# Designing a minibinder for a YbbR family protein

The target is a YbbR family protein from an unclassified Hydrogenobaculum.

Target sequence: MVKSKDFMAFSKDIIIKDWQLKLLALFISVGLWLYVNYGNYVPIEVYKTVHVKHKSKDYVYIVEPKNVILSVLVVDRVLNPKTLRDTKAYINARTLKTGINIAKVNIEAPIPFLVKPNLSKPTYVRVFVKKKR

Starting binder sequence: DDDNVFVVRKRREDDGRPEYVVAFYAFDDDGEPRTFKERVSADDLMAALDRIVEDARADGFDVDEDKVAAVRRAVQ

Predicted structure:
Amino acid sequence: MVKSKDFMAFSKDIIIKDWQLKLLALFISVGLWLYVNYGNYVPIEVYKTVHVKHKSKDYVYIVEPKNVILSVLVVDRVLNPKTLRDTKAYINARTLKTGINIAKVNIEAPIPFLVKPNLSKPTYVRVFVKKKR
Amino acid sequence: DDDNVFVVRKRREDDGRPEYVVAFYAFDDDGEPRTFKERVSADDLMAALDRIVEDARADGFDVDEDKVAAVRRAVQ
């Protein structure tokens, strides 16, 4: 007759001895889940205003066109509105001179593994830079 | 507003006509998203955009006319 004490000890030994195998199985399960879902990128077009980074307070920056279309690749199963809100279009003011400039639109993605920038339409914008008077 | 987002994506084309999703994601004062979207054919994209804008405004959300104009140019 097996006493309940011996049964509890047997069950505990199985759990303790197999802890590394349970962690490995969890790792493999997570890895398989990621593998199956990693390749499910969906192209989407997001309409965004172009922001100017590294502005000088002494200058006015006028961007034409003001709004661009960002093409981004997102993992379909993790697509959410907050990720799209946090995806931004910007240009760098450091490279701009007074007058008319042509600037490349850059895409900032909040989660680079899950949201991959593709291209901007248009890729280049005009920027008028004037000193404040 | 930069927080509110217009999205257009192609959903399906296996029956010879593409189906599109037009979506507007608005965010309330608590930062919680509200979704206005329609699944339509290419011929109905302009009408869907108009309905989405109307519905979002009826619910009290600000809709940026410059962005709406950009979407209209893209779907024409």

All structures are predicted, and every effect on binding is computed from them rather than measured.

## The binder's sheet and second helix

Trial 1. The starting design is the first template. Binder Phe6 and Ala74 lie against target Tyr47, Phe6 also sharing a backbone hydrogen bond with it, while binder Phe27 covers target Pro81, Lys82 and Arg85. Does F6Y+F27K+A74K improve predicted binding?

Result: No, it is a large regression, with no reliable placement of the binder. Two lysines at nonpolar contacts may be costly to bury, though no single mutation can be blamed.

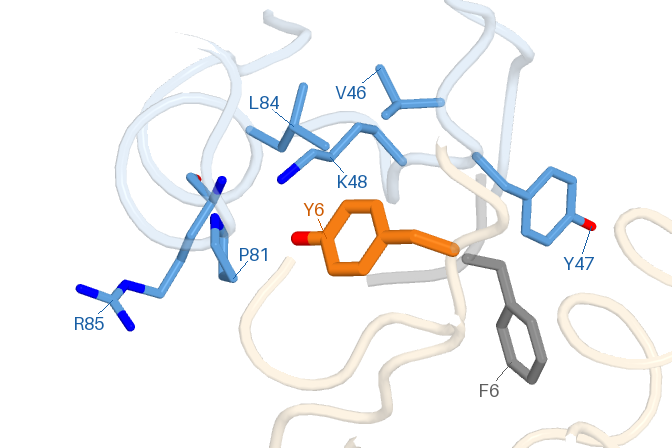
F6Y, with the old side chain gray, the new one orange, and target residues including Tyr47, Lys48 and Leu84 blue. These views use one predicted model apiece and draw its polar contacts as dashes; some don't hold up in repeat predictions, and the text doesn't count them.

Trial 2. Binder Tyr25 rests on target Pro81 and Leu84. Binder Ala70 grazes target Tyr47 and Asn67, and binder Ala74 meets the same tyrosine. What is the verdict on Y25D+A70S+A74G?

Result: Unfavourable, with much weaker predicted binding. The binder's position becomes uncertain. All three mutations remove nonpolar surface, and glycine may also loosen the helix.

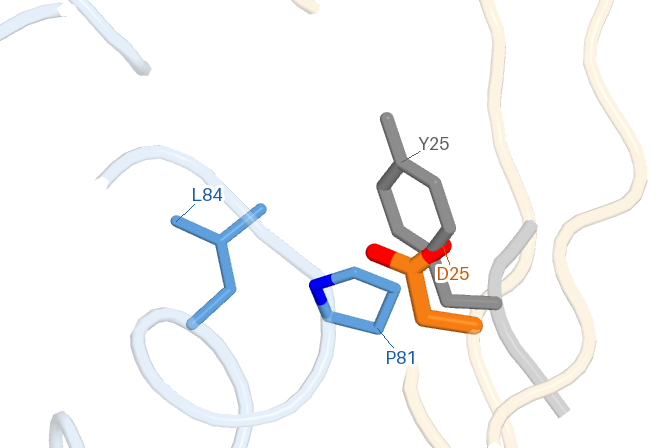
Y25D beside target Pro81 and Leu84.

Trial 3. Binder Phe6 sits on target Tyr47, and binder Asp66 forms a salt bridge with target Lys66. Is F6M+D66S likely to harm binding?

Result: Yes, severe harm is predicted, and no dependable complex emerges. Giving up a rigid aromatic ring and a charge pair plausibly weakens the strand and helix contacts together.

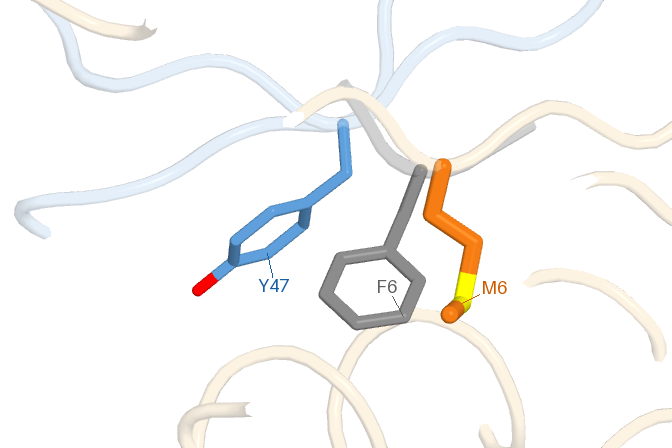
F6M beside target Tyr47.

Trial 4. In the binder's second helix, Ala70 brushes target Tyr47 and Asn67, while Val71 presses against that tyrosine. What happens to binding with A70V+V71E?

Result: Predicted binding decreases sharply, leaving no trustworthy arrangement to inspect. Glutamate probably suits the aromatic contact poorly, and valine is less comfortable in a helix than alanine.

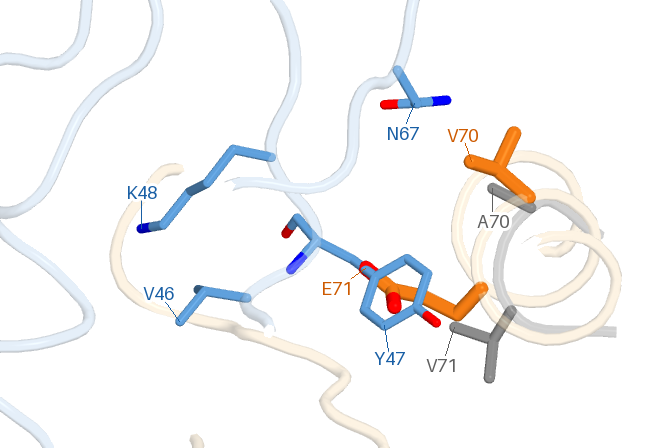
A70V+V71E laid onto the template's pose, with target Val46, Tyr47, Lys48 and Asn67.

Trial 5. Binder Val5 nestles among target Lys48, Leu84 and Arg85, and binder Asp66 pairs with target Lys66. Is binding preserved in V5K+D66I?

Result: No, it is predicted to be greatly reduced, and the binder has no clear docking position. The new lysine may be repelled by its positive neighbours, while isoleucine cannot form the salt bridge.

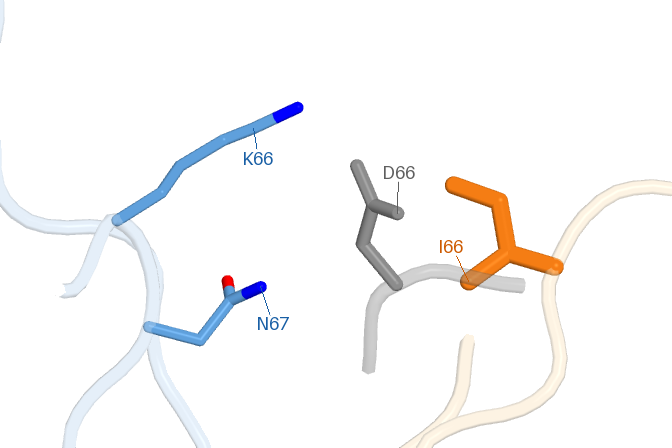
D66I laid onto the template's pose, with target Lys66 and Asn67.

## The target's helix and the surface around its Asn67

Trial 6. Binder Arg9 touches target Ile44 and forms a salt bridge with target Asp76. Binder Phe27 spans target Pro81, Lys82 and Arg85. Does R9N+F27W represent an improvement?

Result: No, predicted binding regresses, so the starting design remains the template. Binder Asn9 keeps the Ile44 contact without the salt bridge, and Trp27 meets target Pro81 and Arg85 but misses Lys82. Either loss could contribute.

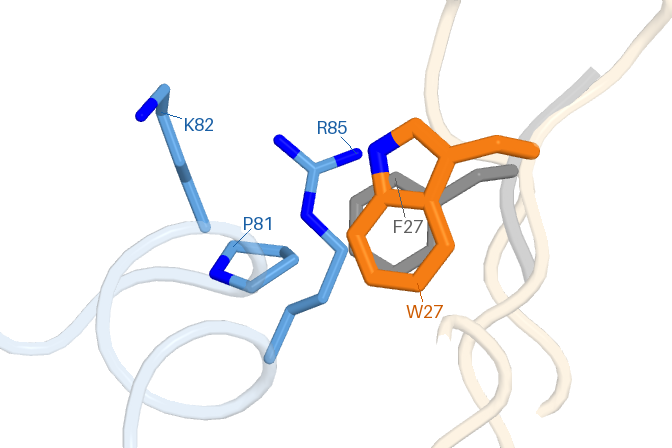
F27W beside target Pro81, Lys82 and Arg85.

Trial 7. Pro33, in the binder's third strand, contacts target Pro81. What is the verdict on P33Y?

Result: Favourable: predicted binding improves, and this variant becomes the template. Binder Tyr33 reaches both Pro81 and Lys82 of the target. Its broad ring probably covers more of the proline and of the lysine's hydrocarbon stem.

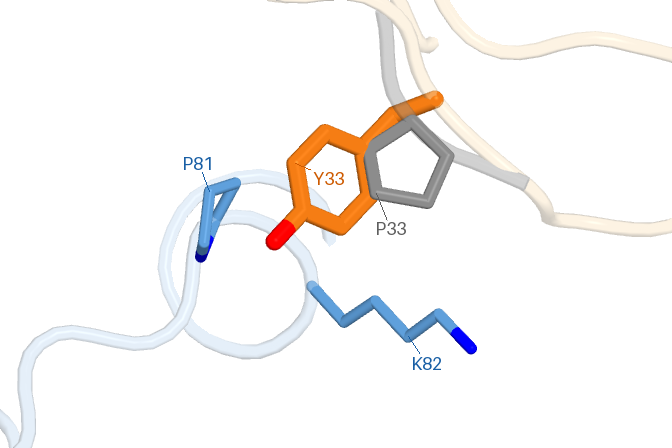
P33Y beside target Pro81 and Lys82.

Trial 8. Binder Tyr33 now covers target Pro81 and Lys82, while binder Lys67 only skims target Tyr47, Thr49 and Asn67. Is Y33P+K67L likely to be harmful?

Result: Yes, it is predicted to be very harmful. Binder Leu67 settles against target Tyr47, Lys48 and Asn67, and binder Val5 and Tyr25 gain packing. However, the binder loses its Tyr33 contact with Lys82, its Val7 contact with Ile44 and its Arg9 salt bridge to Asp76 on the target. These losses seem to outweigh the gains.

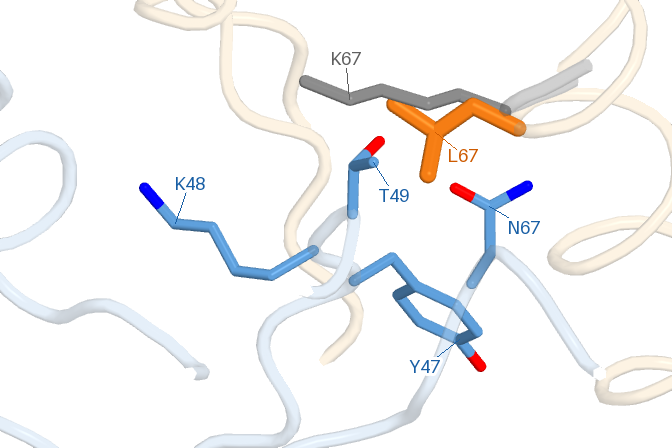
K67L among target Tyr47, Lys48, Thr49 and Asn67.

Trial 9. Binder Arg9 contacts target Ile44 and Asp76, while binder Ala70 scarcely reaches target Tyr47 and Asn67. What happens to binding with R9L+A70L?

Result: Predicted binding increases, and both mutations join the template. Binder Leu70 lies across target Tyr47, Asn67, Val68 and Ile69, and binder Lys67 gains packing with that asparagine. Binder Leu9 still touches target Ile44, and the lost salt bridge appears dispensable here. Leu70 probably fills space that alanine leaves empty, although its effect is not isolated.

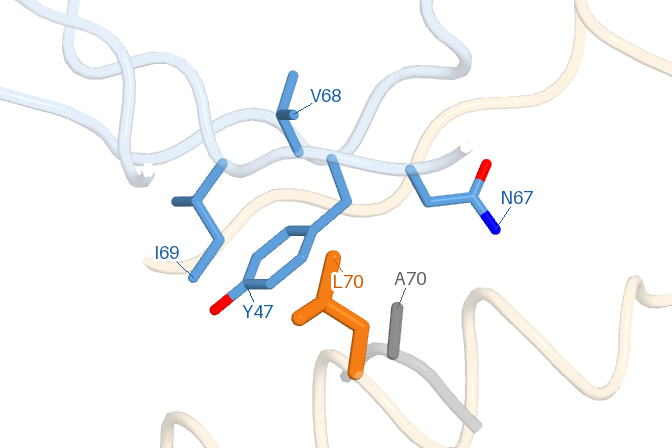
A70L among target Tyr47, Asn67, Val68 and Ile69.

## The binder's third strand and helix position 67

Trial 10. Binder Gly31 makes only glancing contact with target Lys82 and Arg85. Is binding preserved in G31D?

Result: Yes, predicted binding is essentially preserved, but the template keeps glycine. Binder Asp31 forms salt bridges with both residues, while binder Asp2 loses a hydrogen bond to target His51. The changes may cancel, or the charge pairs may offer little beyond what water already provides.

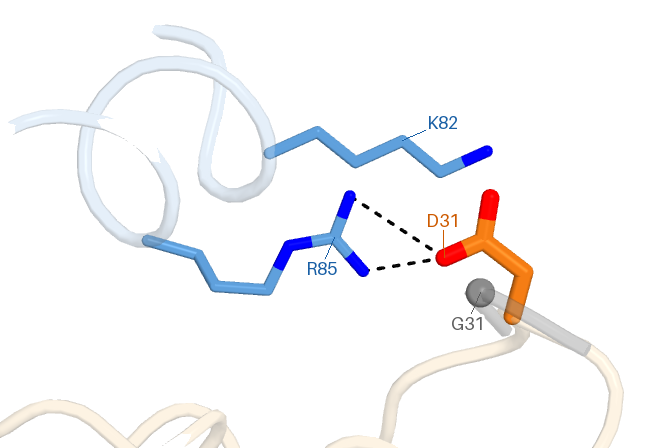
G31D beside target Lys82 and Arg85.

Trial 11. Binder Gly31 lies near target Lys82 and Arg85. Binder Lys67 now runs along target Lys48 and Asn67 and hydrogen-bonds to Thr49. Does G31D+K67L improve predicted binding?

Result: No, it regresses badly. Binder Leu67 touches target Tyr47 and Asn67, giving up Lys48 and Thr49. Binder Asp31 makes a backbone hydrogen bond to target Lys82 and a salt bridge with Arg85, but binder Tyr33 loses that lysine. Since G31D alone is neutral, K67L is the likely cause in this template, perhaps through the missing Thr49 hydrogen bond.

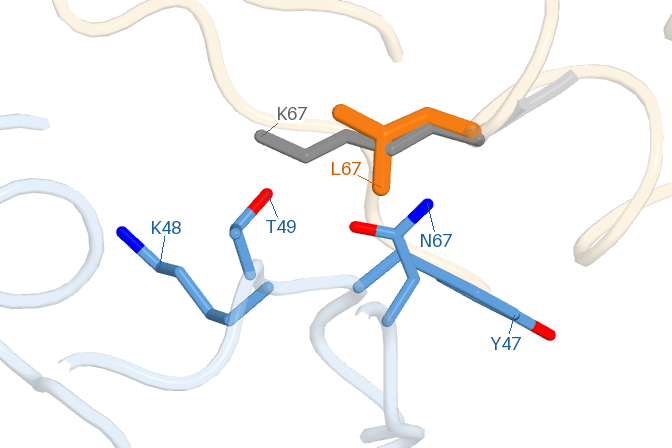
K67L with target Tyr47, Lys48, Thr49 and Asn67.

Trial 12. Binder Val7 leans on target Ile44, and binder Gly31 and Lys67 have the contacts just described. What is the verdict on V7I+G31D+K67L?

Result: Unfavourable, with far weaker predicted binding. Binder Ile7 meets target Val46 instead, and binder Asp31 pairs with target Arg85. Binder Leu67 again holds only target Tyr47 and Asn67, a cost that the added isoleucine apparently cannot offset.

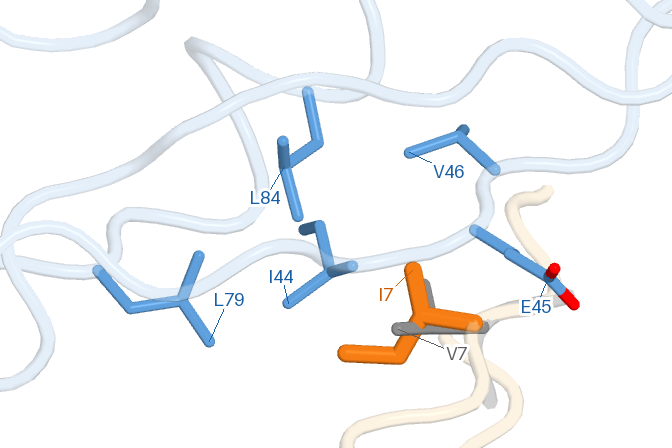
V7I among target Ile44, Glu45, Val46, Leu79 and Leu84.

Trial 13. Binder Tyr33 covers target Pro81 and Lys82, and binder Lys67 engages target Lys48, Thr49 and Asn67. With Leu9 and Leu70 in the template, is Y33P+K67L likely to harm binding?

Result: Yes, harm is predicted. Binder Pro33 retains only target Pro81. Binder Leu67 touches target Tyr47, Lys48 and Asn67 but not Thr49, and binder Tyr25 gains target Leu84. Undoing the helpful P33Y probably explains part of the decline.

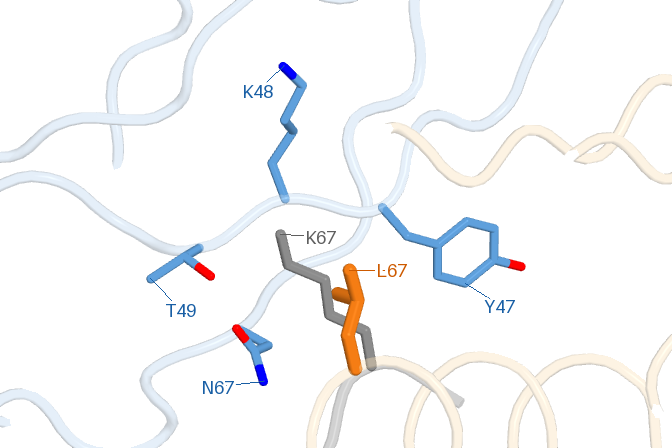
K67L beside target Tyr47, Lys48, Thr49 and Asn67.

## The paired strands and the neighbouring helix

Trial 14. Binder Val7 contacts target Ile44, whereas binder Phe24 has no consistent contact with the target. What happens to binding with V7I+F24L?

Result: Predicted binding increases, and both mutations are carried forward. Binder Ile7 lies against target Tyr47 and takes over the backbone hydrogen bond from binder Phe6, which now meets target Val46, Lys48 and Leu84. Binder Asp2 loses its hydrogen bond to target His51, and binder Asp3 leaves target Arg85. The strand appears to slide by one residue, perhaps giving the phenyl ring a better seat. Neither mutation can take sole credit.

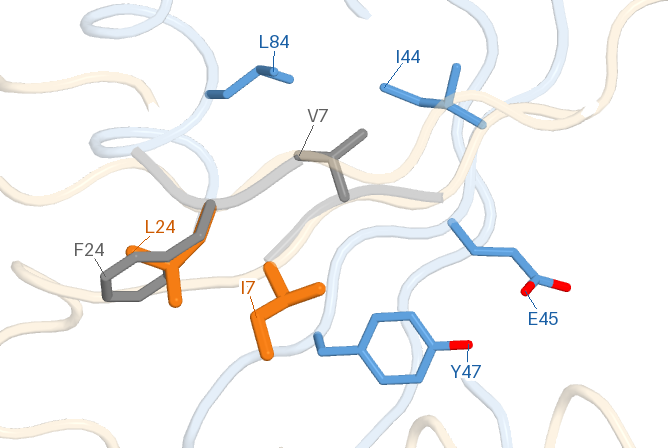
V7I+F24L with target Ile44, Glu45, Tyr47 and Leu84.

Trial 15. Binder Ile7 pairs with target Tyr47, and binder Lys67 touches target Lys48, Thr49 and Asn67, hydrogen-bonding to the threonine. Is binding preserved in I7V+K67V?

Result: No, predicted binding is much reduced. Binder Val7 keeps both the backbone bond and the packing, whereas Val67 reaches only target Asn67. This suggests that a short, branched side chain at position 67 is the larger problem.

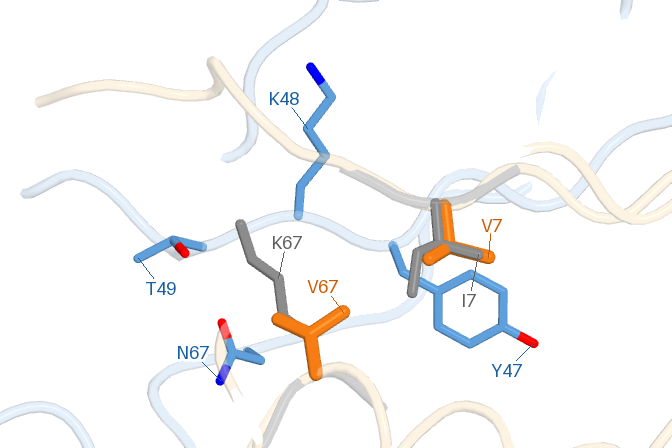
I7V+K67V with target Tyr47, Lys48, Thr49 and Asn67.

Trial 16. The binder's Pro18, in its second strand, and Asp55, in its first helix, make no lasting target contact. Binder Lys67 still engages target Lys48, Thr49 and Asn67. Does P18I+D55A+K67L represent an improvement?

Result: Yes, predicted binding improves, and all three enter the template. Binder Leu67 rests on target Tyr47, Lys48 and Asn67, and binder Asp2 gains salt bridges with target Arg85 and Lys88. The hydrogen bond to target Thr49 is evidently not essential. The shifted strand or the two accompanying mutations may matter, but leucine's own contacts resemble those in trials 8 and 13 and do not explain the reversal.

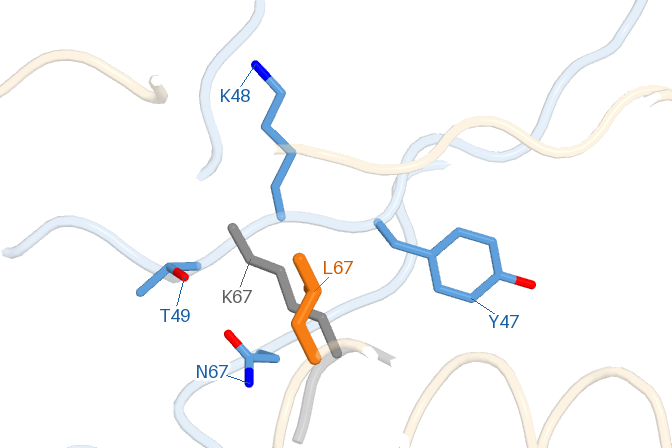
K67L alongside target Tyr47, Lys48, Thr49 and Asn67.

Trial 17. Binder Ile7 holds target Tyr47 through packing and a backbone hydrogen bond, while binder Val8 sits against target Ile44 and Val46. What is the verdict on I7Y+V8Y?

Result: Unfavourable, with a steep fall in predicted binding. Both tyrosines merely brush target Glu45, and binder Tyr7 grazes target Tyr47 without the backbone bond. Binder Asp3 loses packing with target Lys48 and His51, and binder Asn4 loses its hydrogen bond to target Arg85. Two bulky rings probably keep the strands from closing together.

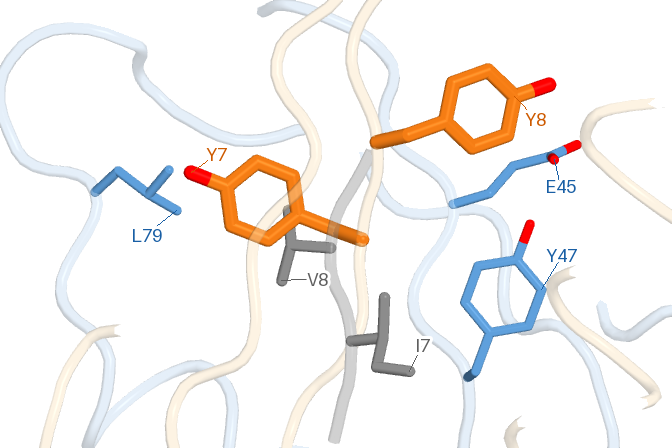
I7Y+V8Y with the old binder laid onto the new pose, beside target Glu45, Tyr47 and Leu79.

## The whole interface

The best design comes from trial 16 and is predicted to bind far better than the start. It carries V7I+R9L+P18I+F24L+P33Y+D55A+K67L+A70L.

Final binder sequence: DDDNVFIVLKRREDDGRIEYVVALYAFDDDGEYRTFKERVSADDLMAALDRIVEAARADGFDVDEDLVALVRRAVQ

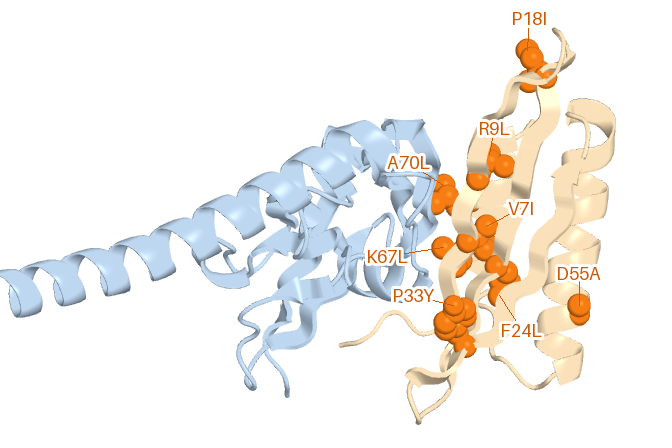
The final complex, with the target pale blue, the binder pale orange and side chains that differ from the start as orange spheres.

The predictions favour a binder strand whose backbone pairs with target Tyr47 and Glu45, here through Ile7 and Leu9. Moderately sized aliphatic residues suit binder positions 7 to 9, with Phe6 set against target Val46, Lys48, Leu84 and Arg85.

They also favour a nonpolar helix face around target Tyr47, formed by binder Leu67, Leu70, Val71 and Ala74, and aromatic cover for target Pro81 from binder Tyr25, Phe27 and Tyr33. Acidic binder residues 2, 3, 64 and 66 complement the target's positive charges, although another at position 31 brings no predicted gain.

The predictions disfavour combinations that put charges on the nonpolar contacts or crowd binder positions 7 and 8 with tyrosines. Binder position 67 depends on context: the valine variant fares poorly, and leucine appears in an improved design only with the shifted strand and P18I+D55A.